Improving a Minibinder Against a PaaI Family Thioesterase: A Worked Example

The target is a bacterial PaaI family thioesterase, and the binder is a minibinder of 66 residues.

Target sequence: MADVPGFAGIIIPWSAELDLVTISADDGLCSMRLPSRAALADHADGIAPGAVASLIDHVCGAAIMSRQMPISISTLNLKIDHIRPATPGSDVTAWGHCYRMTDAFAFVRVEVWDQDPSDVFATAQAVFSVKHRAAA

Starting binder sequence: MKYWLYDMMNNKLIKVKDIKEALELAKKSKKNGTFLLVEEDDGEAYAAALIVKIDGKVTVKPAKEN

Here is the predicted structure of the unmutated complex.
């Protein structure tokens, strides 16, 4: 990682211990799952908030890229509303929708649940800067 | 031109010889995943394609001109 220059904004720098699973990534929509693992549970109440934030950021990036693949992206803001703690021992699923994309920006909404997608425990809204390949 | 495969599921960057090797590695993944083909030229790196592997099928969405 540190040996490859020019990757700012492409590589998400969070810990590799997440071990994410892609459920879907197409057409501006992305769903990923963060498996329940003891290494991620550093609080008695379940999964660490930082792990949820990293899952959200990965989902945002993949949703954007699945809508219109840019040559780079960079997070401008990410607002996470934490509704309740995650259920201990449960996998966590995030679903993101890149609902708008301009020449310079991408806009994403994310919902996060542990057991039932109708019982969301976190939501997020995000804005990314994007850079596209220049037209010839 | 140098090529890399970024494994988003494991946050790992793997040097590859070409696009064919990147696709072979993505297909060999044990679980469903999302990957980026990264091109590096003259010290600058850019995302070149999104690679998605779901249930043994690999799809590719290349970076498009706007």
């Amino acid at each position: 990682m540190a040996d490859v220059p020019g990757f700012a904004g492409i590589i998400i720098p969070w810990s590799a211990e997440l071990d994410l699973v892609t459920i879907s990534a197409d057409d501006g929509l992305c769903s990923m799952r963060l498996p329940s693992r003891a290494a991620l549970a550093d609080h008695a109440d379940g999964i660490a908030p930082g792990a949820v934030a990293s899952l959200i950021d990965h989902v945002c990036g993949a949703a954007i890229m699945s809508r219109q693949m840019p040559i780079s992206i960079s997070t401008l803001n990410l607002k996470i509303d934490h509704i309740r703690p995650a259920t201990p021992g449960s996998d966590v699923t995030a679903w993101g929708h890149c609902y708008r994309m301009t020449d310079a920006f991408a806009f994403v909404r994310v919902e996060v649940w542990d057991q039932d997608p109708s019982d969301v425990f976190a939501t997020a809204q995000a804005v990314f800067s994007v850079k596209h390949r220049a037209a010839a | 031109m140098k090529y890399w495969l970024y494994d988003m599921m494991n946050n790992k960057l793997i040097k590859v010889k070409d696009i064919k090797e990147a696709l072979e590695l993505a297909k060999k993944s044990k679980k469903n995943g999302t990957f980026l083909l990264v091109e590096e030229d003259d010290g600058e790196a850019y995302a070149a394609a999104l690679i998605v592997k779901i249930d043994g099928k690999v799809t590719v969405k290349p970076a498009k001109e706007n």

All the structures and binding effects described here are computed predictions; none has been measured.

The first step takes the starting design as the reference and makes two mutations together, A49E + E65F. In the reference, binder A49 lies on strand 4 and only grazes target M69, while binder E65, in the C-terminal loop, rests against target R133 and A135. Predicted affinity falls sharply, and the reference stays as it was. The model finds no reliable placement for the double mutant, so there are no new contacts to read. One plausible factor is that E49 brings a negative charge close to a nonpolar methionine, but the pair was tested together and neither mutation can be blamed alone.

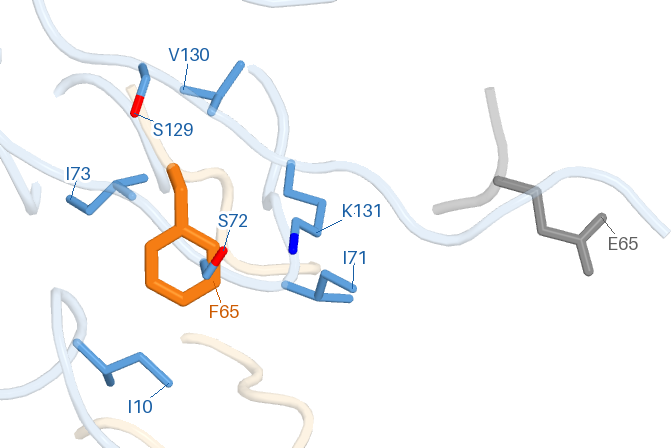
Close-up of E65F laid onto the earlier design's pose, with the old side chain in gray, the new one in orange and target residues, including I10, I71 and I73, in blue. Here and below, any dashes link polar atoms that lie close in one sampled model; the description keeps to bonds found in a majority of the models.

The second step is K31Q. Binder K31 sits in a loop, where its side chain forms a salt bridge with target D19 and hydrogen bonds to the backbone of D19 and L20. The mutation is expected to reduce affinity, and K31 is kept. Q31 retains a hydrogen bond to D19 but loses the salt bridge and the bonds to the backbone. The likely reason is charge: glutamine is neutral and cannot pair with an aspartate as lysine does.

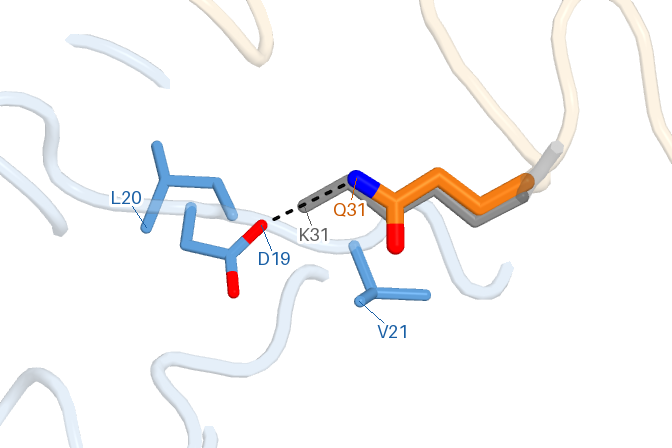
Close-up of K31Q beside target residues D19, L20 and V21.

The third step returns to the C-terminal loop with a single mutation, E65L. The glutamate it replaces lies against target R133 and A135. The calculation disfavors the change, and the reference is retained. L65 touches the same two residues, so the local contacts do not account for the result. Elsewhere, K31 loses its hydrogen bonds to the backbone of D19 and L20, and M8 loses its contact with H58, while T34 gains contact with T22, I54 with S24, and K61 a salt bridge with D26. A possible reason is that leucine removes a negative charge near the positively charged R133.

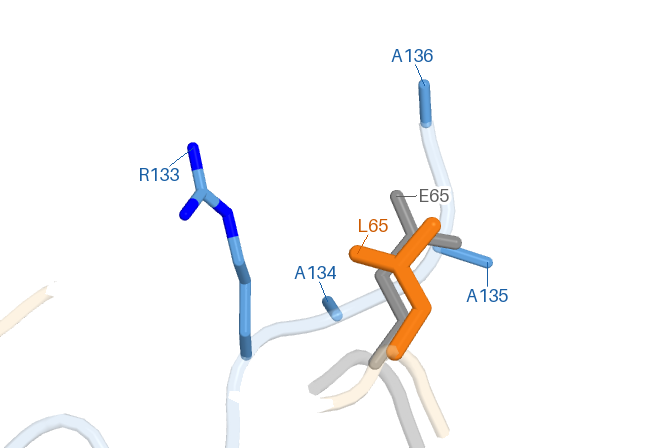
Close-up of E65L beside target residues R133, A134, A135 and A136.

The fourth step is A45L, on strand 4. Binder A45 comes only lightly near target G6 and F7. The predicted effect is negative, and A45 stays. The larger side chain does find a partner, target P5, and E39 gains a salt bridge with R133, but M8 loses its contact with M65. Perhaps the added bulk disturbs the fit nearby; in any case, more contact at one position does not guarantee a better interface.

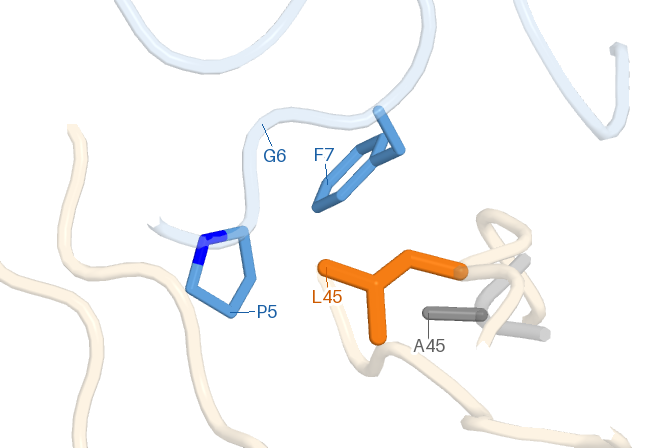
Close-up of A45L beside target residues P5, G6 and F7.

The fifth step is A49K, which places a lysine where the alanine slightly touches target M69. Predicted binding is strongly reduced, and the mutation is not carried forward. No dependable pose emerges, so the new side chain's contacts cannot be described. A long, charged side chain is probably a poor match for the nonpolar surface of M69, an explanation that would apply equally to the glutamate tried here in the first step.

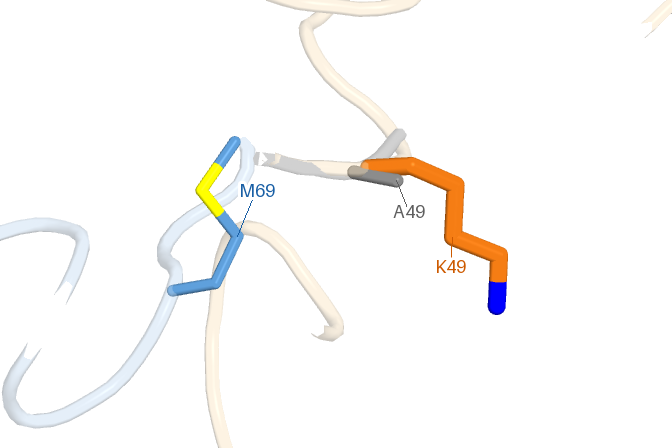
Close-up of A49K laid onto the earlier design's pose, with target residue M69.

The sixth step combines E40W + E65Q. Binder E40, on strand 3, has no lasting contact with the target, whereas E65 rests against target R133 and A135. The pair is heavily disfavored by the calculation, and both glutamates remain. The modelled complex is too uncertain to show what W40 or Q65 would touch. Both mutations remove a negative charge, and at position 65 that loss is shared with the phenylalanine and leucine variants, but this test cannot divide the effect between the two sites.

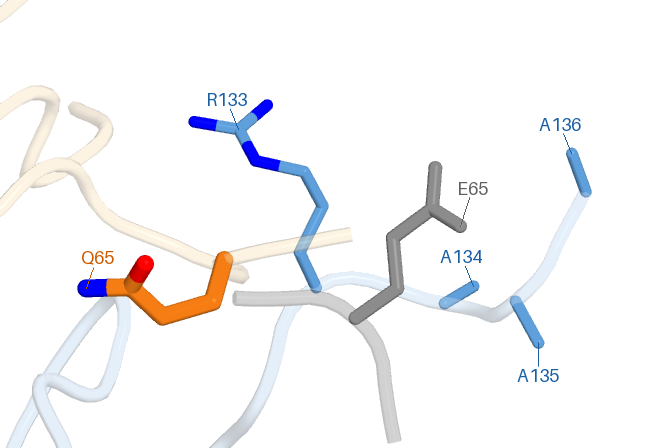
Close-up of E65Q laid onto the earlier design's pose, with target residues R133, A134, A135 and A136.

The seventh step joins M9E + K64L. Binder M9 is in a loop, its backbone paired with that of target L20 and its side chain against L20, V21, T22 and M32. Binder K64, near the C-terminus, just brushes M69, H132 and R133. Predicted affinity drops by a large margin, and the reference is unchanged. The computed pose cannot be trusted, which leaves the new contacts unknown. A charged glutamate is expected to sit badly among largely nonpolar neighbors, though the contribution of K64L remains unseparated.

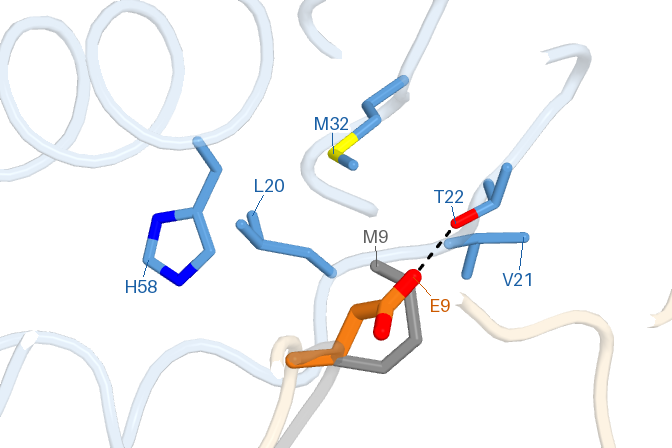
Close-up of M9E beside target residues L20, V21, T22, M32 and H58.

The eighth step is L50W. Binder L50, on strand 4, packs against target M65 and S66. The mutation is expected to reduce affinity severely, and leucine is retained. Again the model gives no trustworthy arrangement of the two proteins. Tryptophan is also hydrophobic, so loss of greasy character is not the obvious problem; its much greater size is the likelier one.

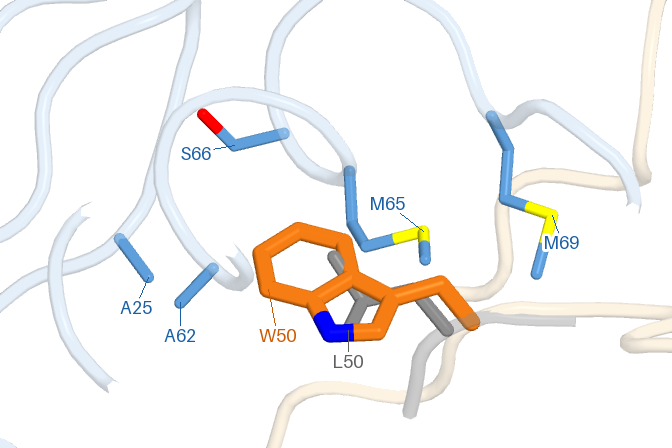
Close-up of L50W beside target residues A25, A62, M65, S66 and M69.

The ninth step is V52L, a change of one hydrophobic side chain for a slightly larger one. Binder V52, also on strand 4, packs on target A25. The predicted effect is strongly negative, and V52 is kept. The binder's position on the target becomes uncertain, so no replacement contact can be named. Since both residues are nonpolar, the added size may be what the site cannot accept.

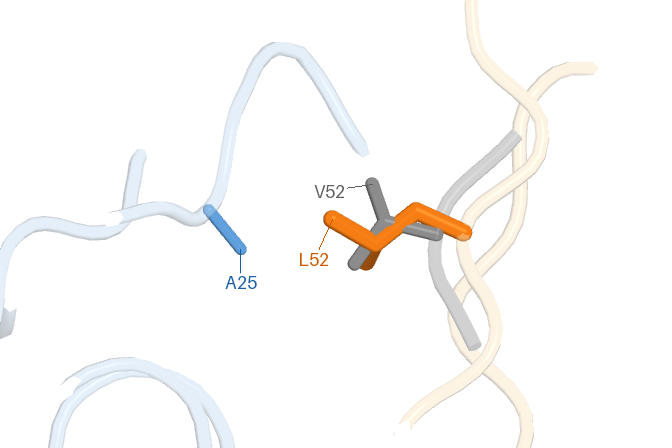
Close-up of V52L beside target residue A25.

The tenth step is M9F. The methionine it replaces reaches target L20, V21, T22 and M32, while its backbone pairs with that of L20. Predicted binding is greatly reduced, and M9 stays in the reference. No confident contacts are available for F9. Phenylalanine keeps the hydrophobic character that glutamate lacked, but its ring is stiffer than methionine's flexible chain and may not fit the same space.

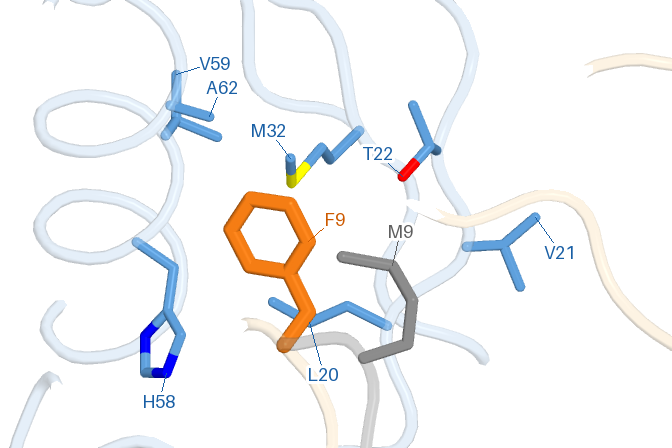
Close-up of M9F beside target residues L20, V21, T22, M32, H58, V59 and A62.

The eleventh step is A48S. Binder A48, on strand 4, has only faint contact with target M69 and R133. The calculation disfavors this small change by a wide margin, and the alanine is retained. The model does not settle on a clear pose. Serine adds a polar hydroxyl group, but the slight original contacts do not explain so large an effect.

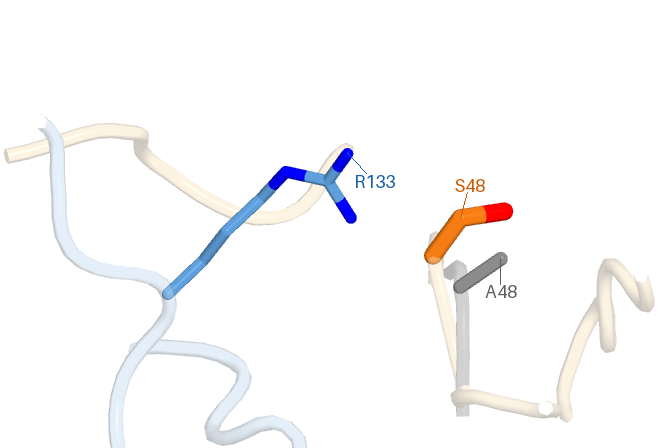
Close-up of A48S beside target residue R133.

The twelfth step is A47Y. Binder A47, on strand 4, pairs its backbone with that of target I71 and packs on the same residue. Predicted affinity rises by a large margin, and Y47 enters the reference. The backbone pairing is preserved, and the tyrosine now packs against I10, M65, M69, I71 and S72. M8 loses its contact with M65. The gain probably reflects the broad aromatic side chain covering a mostly hydrophobic patch that alanine is too small to reach.

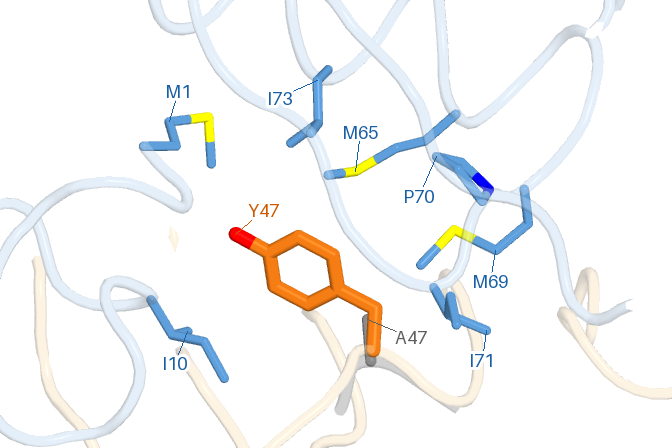
Close-up of A47Y beside target residues M1, I10, M65, M69, P70, I71 and I73.

The thirteenth step tests N11Y + Y47L on this new reference. Binder N11, on strand 2, packs on target A16, and Y47 covers the patch just described. Predicted binding is reduced, so N11 and Y47 both remain. Y11 packs on W14, L18 and H58 and forms a hydrogen bond to S54. L47 keeps its backbone pairing with I71 and its packing on I10, M69 and I71, but no longer reaches M65 or S72. Contacts also appear from W4 to V4, Y6 to I11 and M8 to M65. The smaller reach of leucine may contribute to the decline, but the two mutations are not separated.

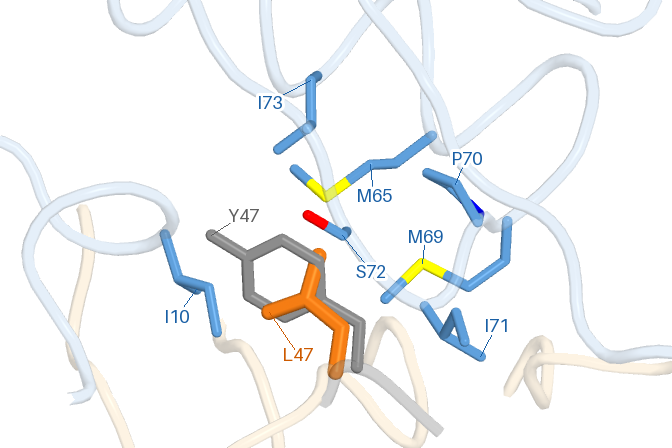
Close-up of Y47L beside target residues I10, M65, M69, P70, I71, S72 and I73.

The fourteenth step combines K64E + N66F at the C-terminal end. Binder K64 lies only loosely near target R133, and N66 has no stable contact in the current reference. The pair is favored by the calculation, and both mutations are carried forward. F66 packs against M101, T102, D103 and H132, while the backbone of E64 pairs with that of M69 and R133. Nearby, E65 gains a backbone hydrogen bond to Q68 and packing on A134; V38 also packs on F7. The aromatic ring's new contact surface is a likely source of improvement, although E64 may share the credit.

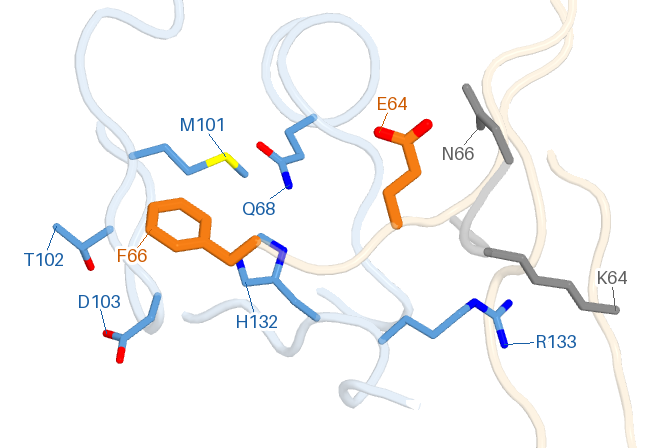
Close-up of N66F and K64E, with the old binder laid onto the new pose and target residues Q68, M101, T102, D103, H132 and R133.

The fifteenth step applies A49K + F66W. Binder A49 still barely meets target M69, and F66 packs on M101, T102, D103 and H132. Predicted affinity falls far below that of the reference, which is left intact. W66 has no steady contact with the target, and K49 meets M69 no more firmly than alanine did. E39 gains a salt bridge with R133, K61 one with D26, and P62 contact with M69; L50 and A63 lose contact with M69, and K61 with S66. The larger tryptophan may not fit where phenylalanine does, but the lysine could also be responsible.

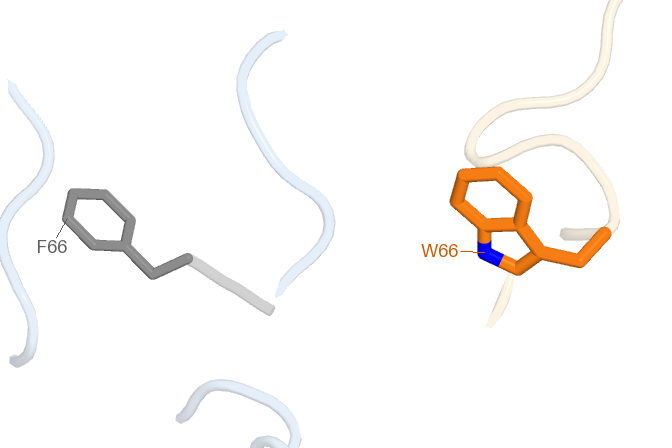
Close-up of F66W, with the old binder laid onto the new pose and no target residue close enough to be drawn.

The sixteenth step is N11G. Binder N11 forms a hydrogen bond to target S15. Predicted binding is improved, and G11 joins the reference. Glycine only lightly touches S15 and A16. Elsewhere, Y6 gains a hydrogen bond to the backbone of I12, V38 packs on I10, and E39 forms a salt bridge with R133. In exchange, M8 loses its backbone hydrogen bond to H58, E64 its backbone pairing with R133, and E65 a hydrogen bond to the backbone of A136. Removing the side chain may let neighboring residues settle more favorably, but this mix of gains and losses does not prove it.

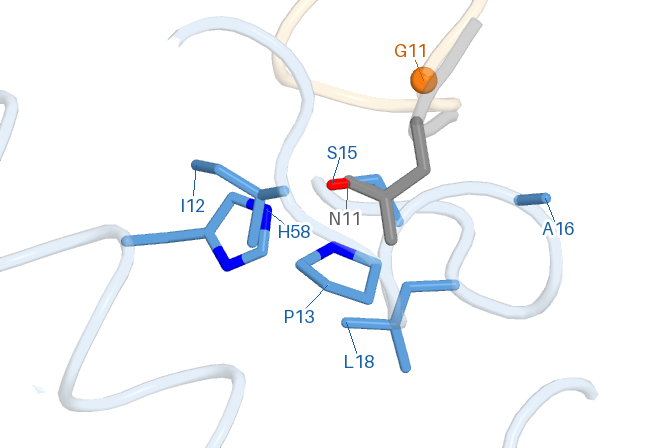
Close-up of N11G beside target residues I12, P13, S15, A16, L18 and H58.

The seventeenth step is A48I + L50N. Binder A48 makes slight contact with target R133, while L50 packs on M65, S66 and M69. The predicted effect is strongly negative, and neither mutation is kept. The modelled pose is not reliable enough to assign new contacts. Placing polar asparagine in L50's mostly hydrophobic surroundings is a reasonable suspect, but the bulkier I48 may matter too.

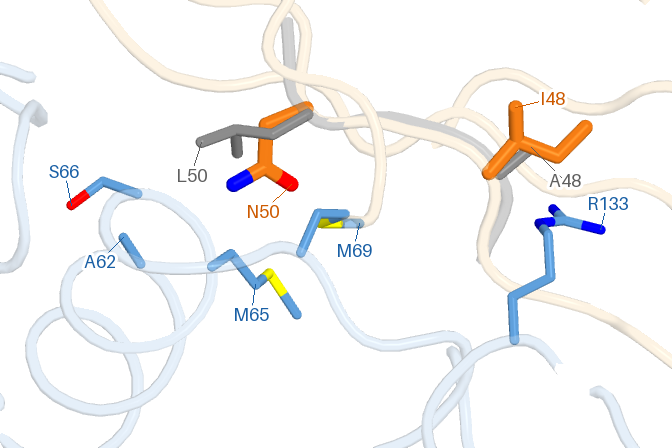
Close-up of L50N and A48I laid onto the earlier design's pose, with target residues A62, M65, S66, M69 and R133.

The best design overall is the reference left by the sixteenth step. It carries N11G + A47Y + K64E + N66F, and its predicted affinity is far above that of the starting design.

Final binder sequence: MKYWLYDMMNGKLIKVKDIKEALELAKKSKKNGTFLLVEEDDGEAYYAALIVKIDGKVTVKPAEEF

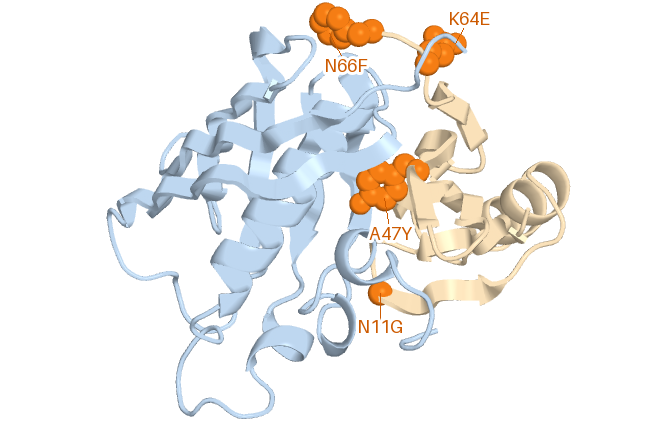
The whole final complex, with the target in pale blue, the binder in pale orange and the side chains that differ from the start as orange spheres.

Taken together, the predictions favor a binder that covers the target's hydrophobic patch at I10, M65, M69 and I71 with a broad aromatic side chain. Y47 does this while its backbone pairs with I71, and it gives the clearest large gain. Next to it, L50 suits M65, S66 and M69: tryptophan is disfavored there, and asparagine fares badly in a combined test. V52 fits against A25, where even leucine is disfavored.

At the L20, V21, T22 and M32 surface, the predictions favor the flexible, nonpolar M9. Phenylalanine is strongly disfavored, and glutamate does poorly alongside another mutation. Nearby, a positive charge at position 31 is valuable for pairing with D19; the neutral glutamine keeps only part of that interaction.

Small residues deserve respect even where they touch little. Alanine is preferred at 45, 48 and 49, with charged residues at 49 a particular risk. At position 11, glycine is favored over asparagine, while tyrosine has been tried only in a losing pair. At the C-terminal end, the predictions support glutamate at 65, near R133, and phenylalanine at 66, against M101, T102, D103 and H132. The benefit of F66 is not separated from that of E64, nor is the harm of W66 from that of K49.

The general advice is to place large aromatic side chains where they gain broad contact, match D19 with a positive charge, and avoid adding bulk, polarity or charge to the tightly fitted strand 4 positions without testing each change alone.